Fitting a minibinder to the loops of a phytanoyl-CoA dioxygenase

A site made of loops poses a mixed chemical problem. Greasy side chains lie beside charged ones and beside backbone groups that need hydrogen-bond partners, so a binder must replace water on all three kinds of surface. The target here was such a site on a phytanoyl-CoA dioxygenase from Paenibacillaceae, and the binder was a helical protein of 93 residues. All structures and outcomes below were predicted by computation, and none was tested in the laboratory.

Target sequence: MQTTVGRFSKELEQLHRDGYVIFRNALDAKQVAEVKEGIRQAFEGKGDNVMLQGPMFEKGEVFEQLVDQPGVIDFIEEILGTECQLSSMNGMRTMKNNGVSMWHVDEALFFPLPDGVEIDPSIQMPVYLVNALYYLDDITEELGPTQVVPGSHRAGKSLKFTEEIEPYKGQEPVSVLAKAGDCLIFNSQIWHRGAPNQSDNPRYVQQIIYRKKFIVPHMSHDNNAVYQVPEHIAQRANARRRRLMGYNEQIF

Starting binder sequence: RTLEELERDFRKQFKGFLKFVKEINPDVNEDIERLFREMFDEFLEMIERGDSLDEIMRYIDDRMIPRYRGMFRRFKQMVRDMYRDDELQEVLR

Folding the sequences together gives this model.
Amino acid sequence: MQTTVGRFSKELEQLHRDGYVIFRNALDAKQVAEVKEGIRQAFEGKGDNVMLQGPMFEKGEVFEQLVDQPGVIDFIEEILGTECQLSSMNGMRTMKNNGVSMWHVDEALFFPLPDGVEIDPSIQMPVYLVNALYYLDDITEELGPTQVVPGSHRAGKSLKFTEEIEPYKGQEPVSVLAKAGDCLIFNSQIWHRGAPNQSDNPRYVQQIIYRKKFIVPHMSHDNNAVYQVPEHIAQRANARRRRLMGYNEQIF
Amino acid sequence: RTLEELERDFRKQFKGFLKFVKEINPDVNEDIERLFREMFDEFLEMIERGDSLDEIMRYIDDRMIPRYRGMFRRFKQMVRDMYRDDELQEVLR
């Protein structure tokens, strides 16, 4: 009996093996231009050390459309299930000498492991949060790329908040180089950082984090209140996008 | 290793924590940074006094500020990992 190969079988295999995958040309040139300009405007009047603005879906219809970007959202739903939702949506601007330079994972460890313990290679680890980074510039080493340690999402170890990192099972850190419009998708548990921007040009990235439904969204971590999407944005959204935004969701 | 050597390593990790939270959170000001420094110093003193992890977590929880809940979650995880460090537990035995 032949096994049916799914639409994203290669990308899923890479995500589970390496903890990250790149979707080339996830945005067309018009989207890149509009998203980049919207992020630039969100940072007007902000100091050079300010690197995050959001939630970006409140900043224009071009950002609302990214919530369920074709192709990328279909892959995210293959990972997290068709009930997945947004956790956060931030525009990022990295100026010269800035970066998220400390090596980290994005949440508490979901599967902490004792020293010397490894998960059997045949076991596919569950995925609870996934980052999607849309690059709005051509990403070179000088511009401050995202860096990852391939396979480290399986390590189950806390990081010590340093600019230095040890290889994981012989895998050295790699810089994610990309063209404007590419999307980097990674497991929240991968060891990663944003290398400092060494160039005179700002780097623009649109970050969207998706989550399994039972994970509390990042947008609800502040002010003791569950974040509620503005009604006018929800009314413009189709059913899929409304679900992704958690519209009318009761906490359970 | 001695307790002093372990605490020096923990302070290095804490300095990295502060740099990280300042990188990702534009609302970090001198007051919240001072609060984390005070809590970390007290954590080290609580270790030296033999306080339990539950007592340490309660101390931190009593000072939690909802606006910074994500930073507190990361701080608590770092502190918990330090407390459960095998070398530290052996020294405290």
């Amino acid at each position: 009996m032949q096994t049916t190969v799914g639409r994203f079988s290669k990308e899923l295999e890479q995500l589970h093996r390496d903890g990250y995958v790149i979707f080339r040309n996830a945005l067309d040139a018009k989207q890149v231009a509009e998203v980049k300009e919207g992020i630039r405007q969100a940072f007007e009047g902000k100091g050079d050390n300010v690197m995050l603005q959001g939630p970006m879906f409140e900043k224009g219809e071009v950002f609302e459309q990214l919530v369920d970007q074709p192709g990328v959202i279909d892959f995210i739903e293959e990972i997290l299930g068709t009930e997945c939702q947004l956790s956060s949506m931030n525009g990022m601007r990295t100026m010269k000498n800035n970066g998220v330079s400390m090596w980290h994972v994005d949440e508490a460890l979901f599967f902490p492991l004792p020293d010397g313990v490894e998960i059997d290679p045949s076991i596919q680890m569950p995925v609870y949060l996934v980052n999607a980074l849309y690059y709005l510039d051509d990403i070179t080493e000088e511009l401050g790329p995202t860096q990852v340690v391939p396979g480290s999402h399986r390590a189950g170890k806390s990081l010590k908040f340093t600019e230095e990192i040890e290889p994981y099972k012989g895998q050295e850190p790699v810089s994610v180089l990309a063209k404007a419009g590419d999307c980097l998708i990674f497991n929240s548990q991968i060891w990663h950082r944003g290398a400092p921007n060494q160039s005179d040009n700002p780097r623009y990235v649109q970050q969207i984090i998706y989550r399994k439904k039972f994970i509390v969204p990042h947008m609800s971590h502040d002010n003791n209140a569950v974040y509620q999407v503005p009604e006018h944005i929800a009314q413009r959204a189709n059913a899929r996008r409304r679900r992704l935004m958690g519209y009318n969701e009761q906490i359970f | 290793r001695t307790l002093e050597e372990l605490e020096r390593d923990f302070r290095k990790q804490f300095k990295g924590f502060l740099k990280f939270v300042k990188e990702i959170n534009p609302d970090v000001n001198e007051d919240i940074e001072r609060l984390f420094r005070e809590m970390f110093d007290e954590f080290l003193e609580m270790i030296e006094r033999g306080d339990s992890l539950d007592e340490i977590m309660r101390y931190i929880d009593d000072r939690m500020i909802p606006r910074y809940r994500g930073m507190f979650r990361r701080f608590k995880q770092m502190v918990r990992d330090m407390y459960r460090d095998d070398e530290l537990q052996e020294v405290l035995r």

In the starting model, the binder's first helix laid Phe20 against target Val100, Met102, His104 and Phe161, with binder Phe17 and Ile24 on either side. Its fourth helix made mostly polar contacts, including a hydrogen bond from Asp81 to target Ser158. Each trial altered the parent sequence, meaning the best design up to that point, and was compared with it. All changes were in the binder.

In trial 1, Gln13→Asn was expected to enhance affinity. Gln13, in the first helix, had rested against target Lys160. Asparagine kept that contact and added a hydrogen bond to the backbone of target Phe161, probably because its shorter side chain placed the amide at a suitable distance. Elsewhere, binder Met78 came to lie against Phe161, while binder Arg73 lost its salt bridge to target Glu107. Asn13 entered the parent sequence.

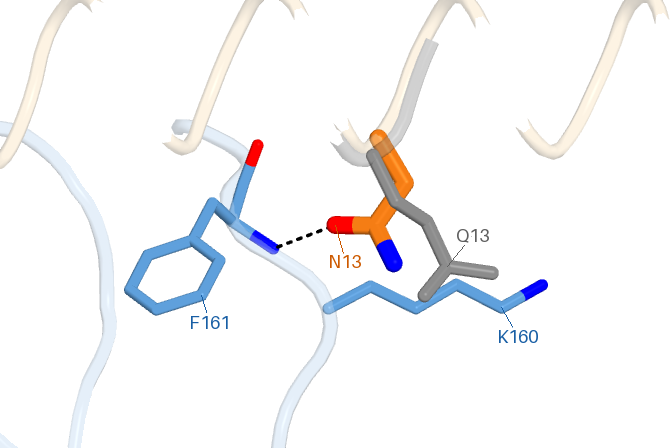
Gln13→Asn beside target Lys160 and Phe161, with the old side chain in gray, the new one in orange and target residues in blue. Dashes in these pictures mark polar contacts in a single prediction; the discussion ignores those that don't recur across predictions.

Trial 2, Gly16→Leu + Phe20→His + Asp81→Val, gave a large predicted loss. The variant could not be placed reliably on the target, so only the old contacts offer clues. Leucine added bulk where glycine had grazed target Met102 and Phe161, histidine made the central Phe20 position more polar, and valine could not reproduce the side-chain hydrogen bond to target Ser158. Any of these could have contributed, and none was kept.

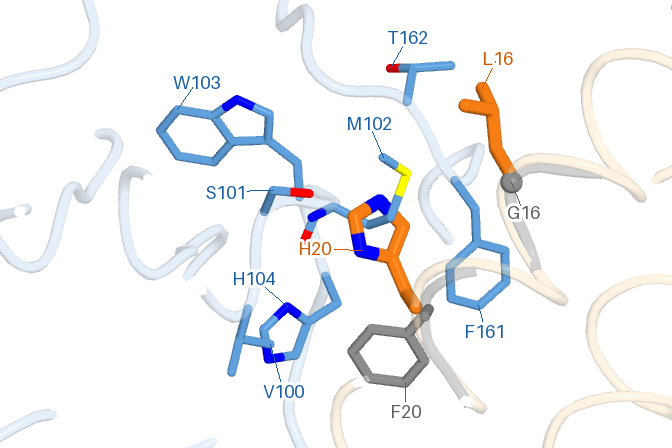
Phe20→His and Gly16→Leu, overlaid on the earlier design's pose, near target Val100, Met102, His104 and Phe161.

With Glu23→Ser + Met78→Tyr + Asp81→Asn, trial 3 was far less likely to bind, by the model. Again no dependable pose emerged. Glu23, in the first helix, had hydrogen-bonded to both the side chain and backbone of target Ser101, a reach that serine may have lacked. The other changes altered the fourth helix's contacts with target Phe161 and Ser158, so the cause remained unresolved and the parent sequence stood.

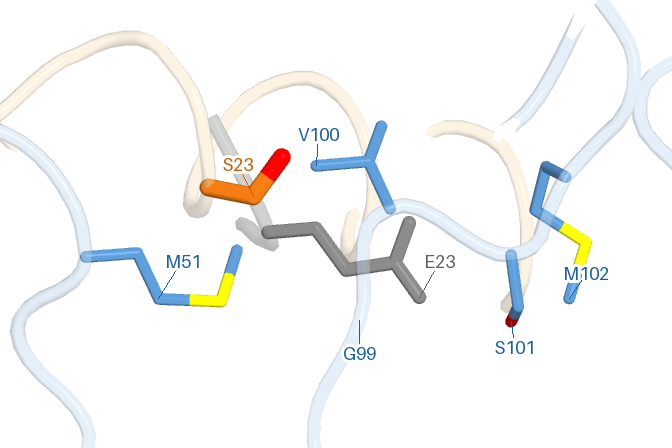
Glu23→Ser with target Met51 and the loop from Gly99 to Met102.

Asp86→Asn, in trial 4, left predicted affinity about the same. Asp86, in the fourth helix, had sat near the like charge of target Asp115. Asparagine removed that pairing but found no lasting partner. The repulsion had presumably been weak, as is common when water screens charges, and Asp86 stayed.

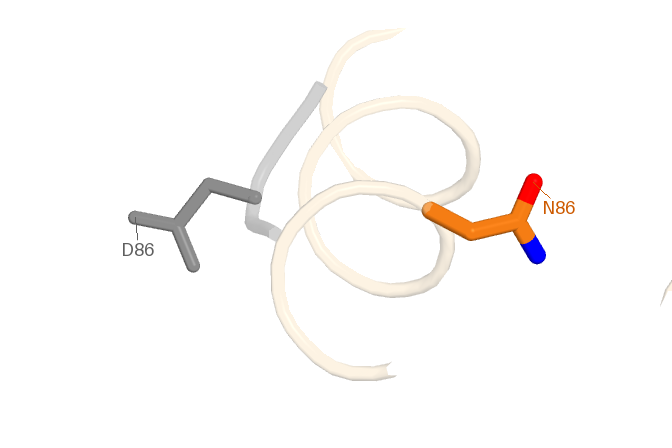
Asp86→Asn, with the old binder overlaid on the new pose and no target residue near enough to draw.

In trial 5, Ile24→Asp was expected to reduce affinity sharply. Isoleucine had made a hydrophobic contact with target Val100, whereas aspartate only brushed target Leu52. A carboxylate is costly to strip of water and gains little beside hydrocarbon, which could explain the loss. Ile24 was retained.

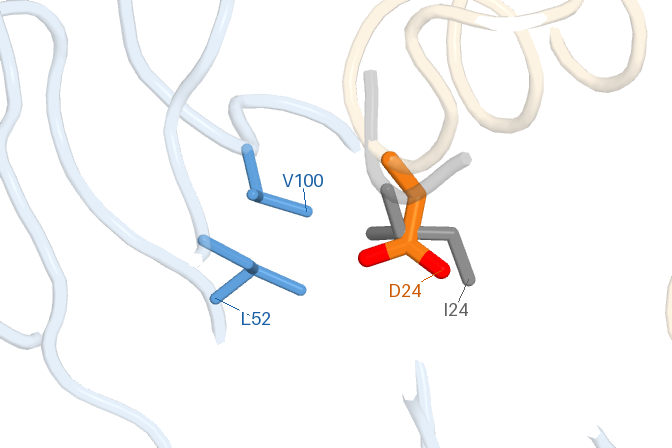
Ile24→Asp near target Leu52 and Val100.

Trial 6, Asn13→Asp, was expected to hurt. Aspartate preserved both the contact with target Lys160 and the hydrogen bond to the Phe161 backbone, so the contacts did not explain the result. The nearby lysine might have seemed to invite a negative charge, but no salt bridge to it appeared. The neutral amide stayed.

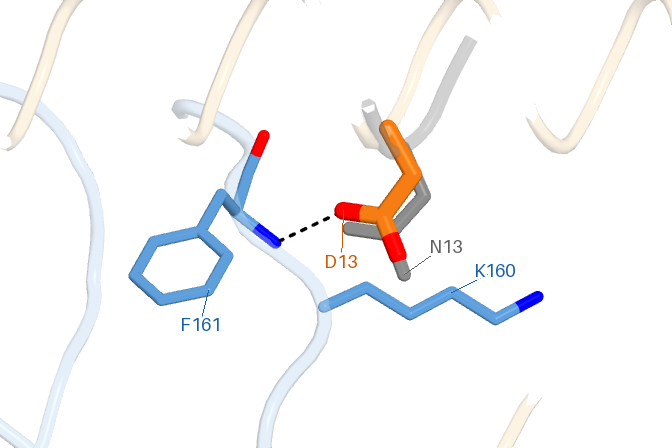
Asn13→Asp beside target Lys160 and Phe161.

Asn13→Asp + Arg69→Gln + Asp81→Glu produced a large predicted loss in trial 7. Asp13 and Glu81 kept the contacts of the residues they replaced. Position 69, at the start of the fourth helix, traded glancing contacts with target His221 and Asn223 for one with Ala225, and binder Met78 left target Phe161. Since Asp13 alone had cost less, one or both of the other changes probably added to the loss. All were discarded.

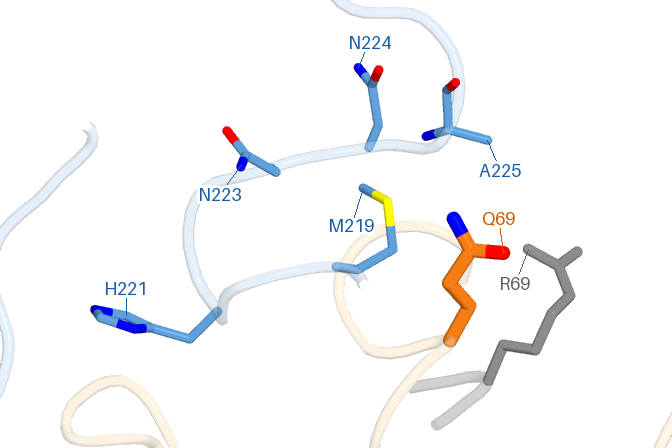
Arg69→Gln near target Met219, His221, Asn223, Asn224 and Ala225.

In trial 8, Phe20→Ile + Glu23→Leu + Met78→Lys made binding much less likely, by the model. The binder adopted a different pose. Ile20 lay against target Phe111, Ile119, Met125 and Pro126, Leu23 met target Val117 and Ile119, and Lys78 had no stable partner. Removing the aromatic ring, the Ser101 hydrogen bonds and the methionine together may have left too little to specify the original site. The parent sequence was unchanged.

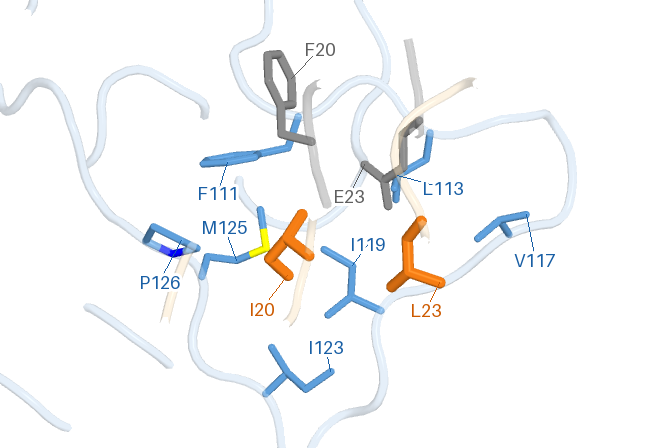
Phe20→Ile and Glu23→Leu, with the old binder overlaid on the new pose, near target Phe111, Val117, Ile119, Met125 and Pro126.

Glu23→Arg, in trial 9, was expected to reduce affinity. Arginine lay against target Met51 and Gly99 and hydrogen-bonded to the Gly99 backbone, but it gave up both bonds to Ser101. Binder Lys19 also lost its salt bridge to target Glu163. The new bond apparently did not repay these losses, and arginine was not adopted.

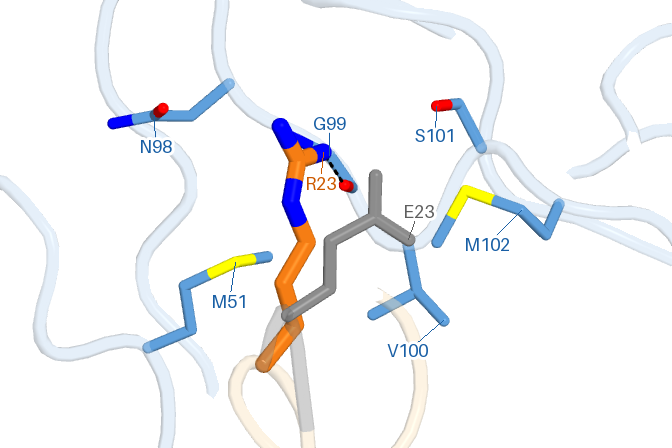
Glu23→Arg with target Met51, Gly99, Val100 and Ser101.

Trial 10, Glu23→Gln + Tyr68→His + Leu88→Lys, brought a predicted gain. Gln23 kept both hydrogen bonds to target Ser101, added one to the Gly99 backbone, and lay against Met51 and Val100. An amide can both donate and accept hydrogen bonds, which plausibly suited this loop. Lys88, in the fourth helix, formed a salt bridge with target Asp115 where leucine had made no lasting contact, and binder Asp86 no longer sat near that charge. Loop position 68 had no persistent target contact before or after. The Arg73 bridge to target Glu107 returned, although binder Arg1 now approached the like charge of target Lys160. No change could be credited alone, and all three joined the parent sequence.

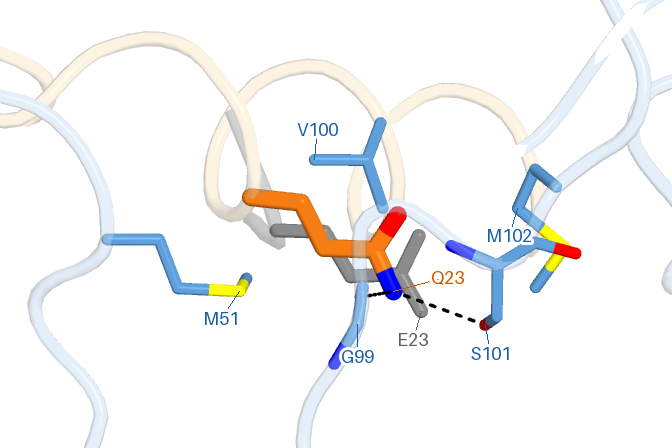
Glu23→Gln with target Met51, Gly99, Val100 and Ser101.

In trial 11, Ile24→His was expected to hurt badly. Like aspartate, histidine lost the contact with target Val100 and merely grazed Leu52. Two quite different polar residues had behaved alike, suggesting that the position needed a well-fitting nonpolar side chain. Isoleucine remained.

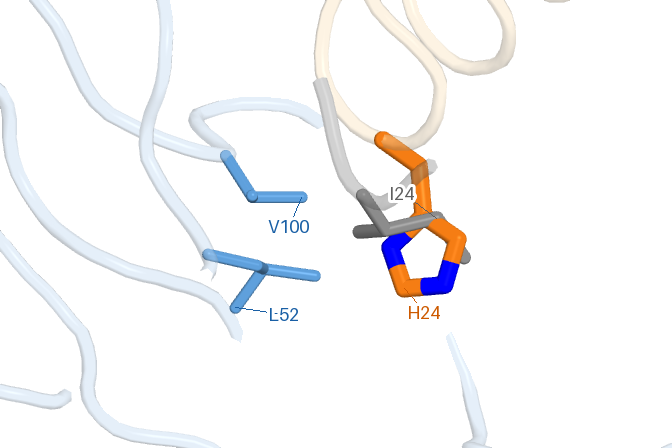
Ile24→His near target Leu52 and Val100.

A large predicted loss followed Phe17→His + Arg73→Asn + Lys88→Arg in trial 12. His17 still lay against target Phe161, though binder Met78 no longer did. The short, neutral Asn73 lost arginine's salt bridge to target Glu107 and its contact with Ala108, and Arg88 did not hold the bridge to target Asp115. The Glu107 bridge had come and gone without tracking earlier outcomes, so its loss alone was a doubtful explanation. None of the changes was kept.

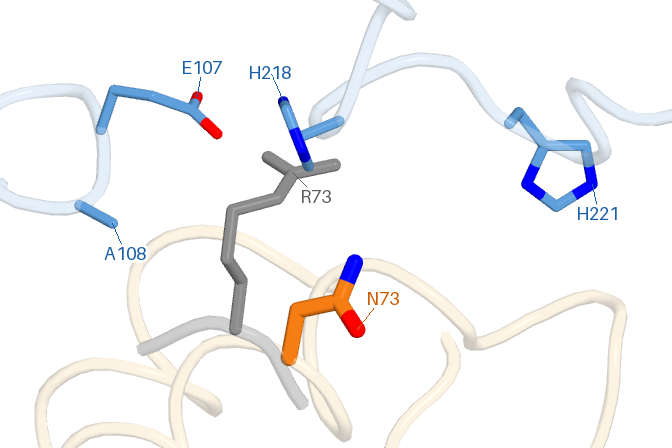
Arg73→Asn near target Glu107, Ala108, His218 and His221.

Trial 13, Gln23→Leu + Pro26→Thr + Asp81→His, was expected to reduce affinity greatly. Leucine still touched target Met51 and Val100 but made none of glutamine's hydrogen bonds. His81 likewise touched target Ser158 without bonding to it. Thr26, in a loop, sat closer against target Leu52, while the binder's Lys19 salt bridge and Met78 contact disappeared. Simple contact seemed a poor substitute for hydrogen bonding, and the variant was set aside.

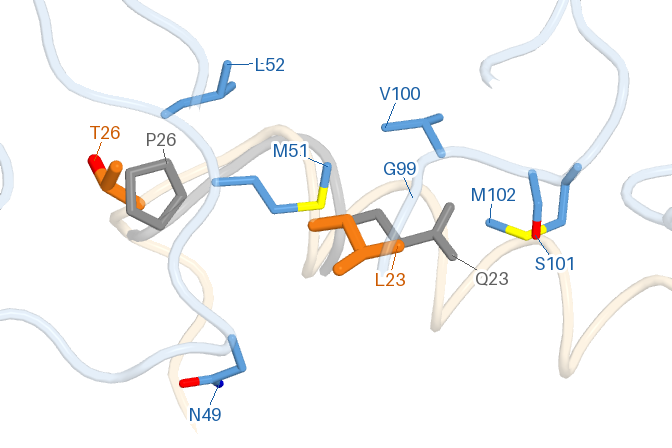
Gln23→Leu and Pro26→Thr near target Met51, Leu52, Gly99, Val100 and Ser101.

In trial 14, Lys19→Met + Arg74→Lys + Lys88→Arg was less likely to bind, by the model. Met19, in the first helix, kept lysine's contact with target Met102 but could not pair with target Glu163. Lys74 preserved the hydrogen bond to the target Val105 backbone, and this time Arg88 bridged to Asp115. The missing Glu163 salt bridge was a plausible cause, although it was not tested alone and binder Gln23 also left target Met51. The parent sequence stood.

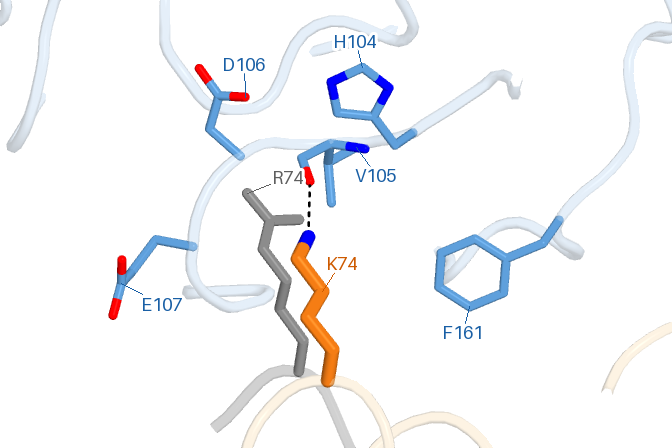
Arg74→Lys near target His104, Val105, Asp106, Glu107 and Phe161.

Arg69→Pro, in trial 15, led to a large predicted loss. In this parent sequence, arginine had hydrogen-bonded to the backbone of target Ser220, whereas proline only skimmed His221. Proline has no hydrogen-bond donor and restricts the backbone, so it may also have shifted the fourth helix. Binder Arg73 lost its bridge to target Glu107, and new contacts from binder Arg74 and Asp81 evidently did not compensate. Arg69 was kept.

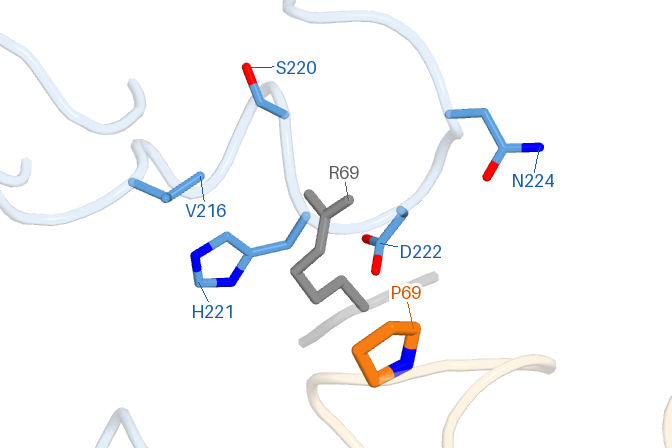
Arg69→Pro near target Val216, Ser220, His221, Asp222 and Asn224.

The best design overall was that of trial 10, carrying Gln13→Asn + Glu23→Gln + Tyr68→His + Leu88→Lys. It was far more likely to bind than the starting design, by the model, and its interface was predicted with confidence.

Final binder sequence: RTLEELERDFRKNFKGFLKFVKQINPDVNEDIERLFREMFDEFLEMIERGDSLDEIMRYIDDRMIPRHRGMFRRFKQMVRDMYRDDEKQEVLR

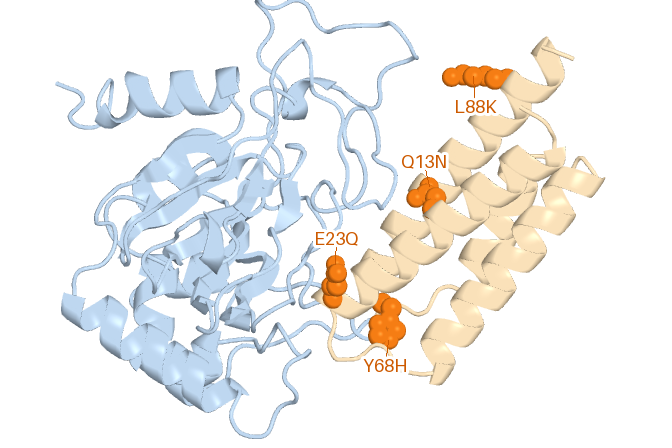
The whole final complex, with the target in pale blue, the binder in pale orange and side chains that differ from the start as orange spheres.

For this target, the predictions favored a nonpolar center, with binder Phe17, Phe20, Ile24 and Met78 covering the surface formed by target Val100, Met102, His104 and Phe161. Around it they favored neutral amides that reach loop backbone: Asn13 for target Phe161, and Gln23 for target Gly99 and Ser101. Binder Arg69, Arg74 and Asp81 supplied further hydrogen bonds to target Ser220, Val105 and Ser158, while positive side chains at 19, 73 and 88 paired with target Glu163, Glu107 and Asp115. The evidence was clearest for changes made singly, which argued against polar residues at 24, aspartate at 13, arginine at 23 and proline at 69. Combined changes suggested, less firmly, that a binder should avoid giving up the phenyl ring at 20 or the hydrogen bonds at 23 and 81.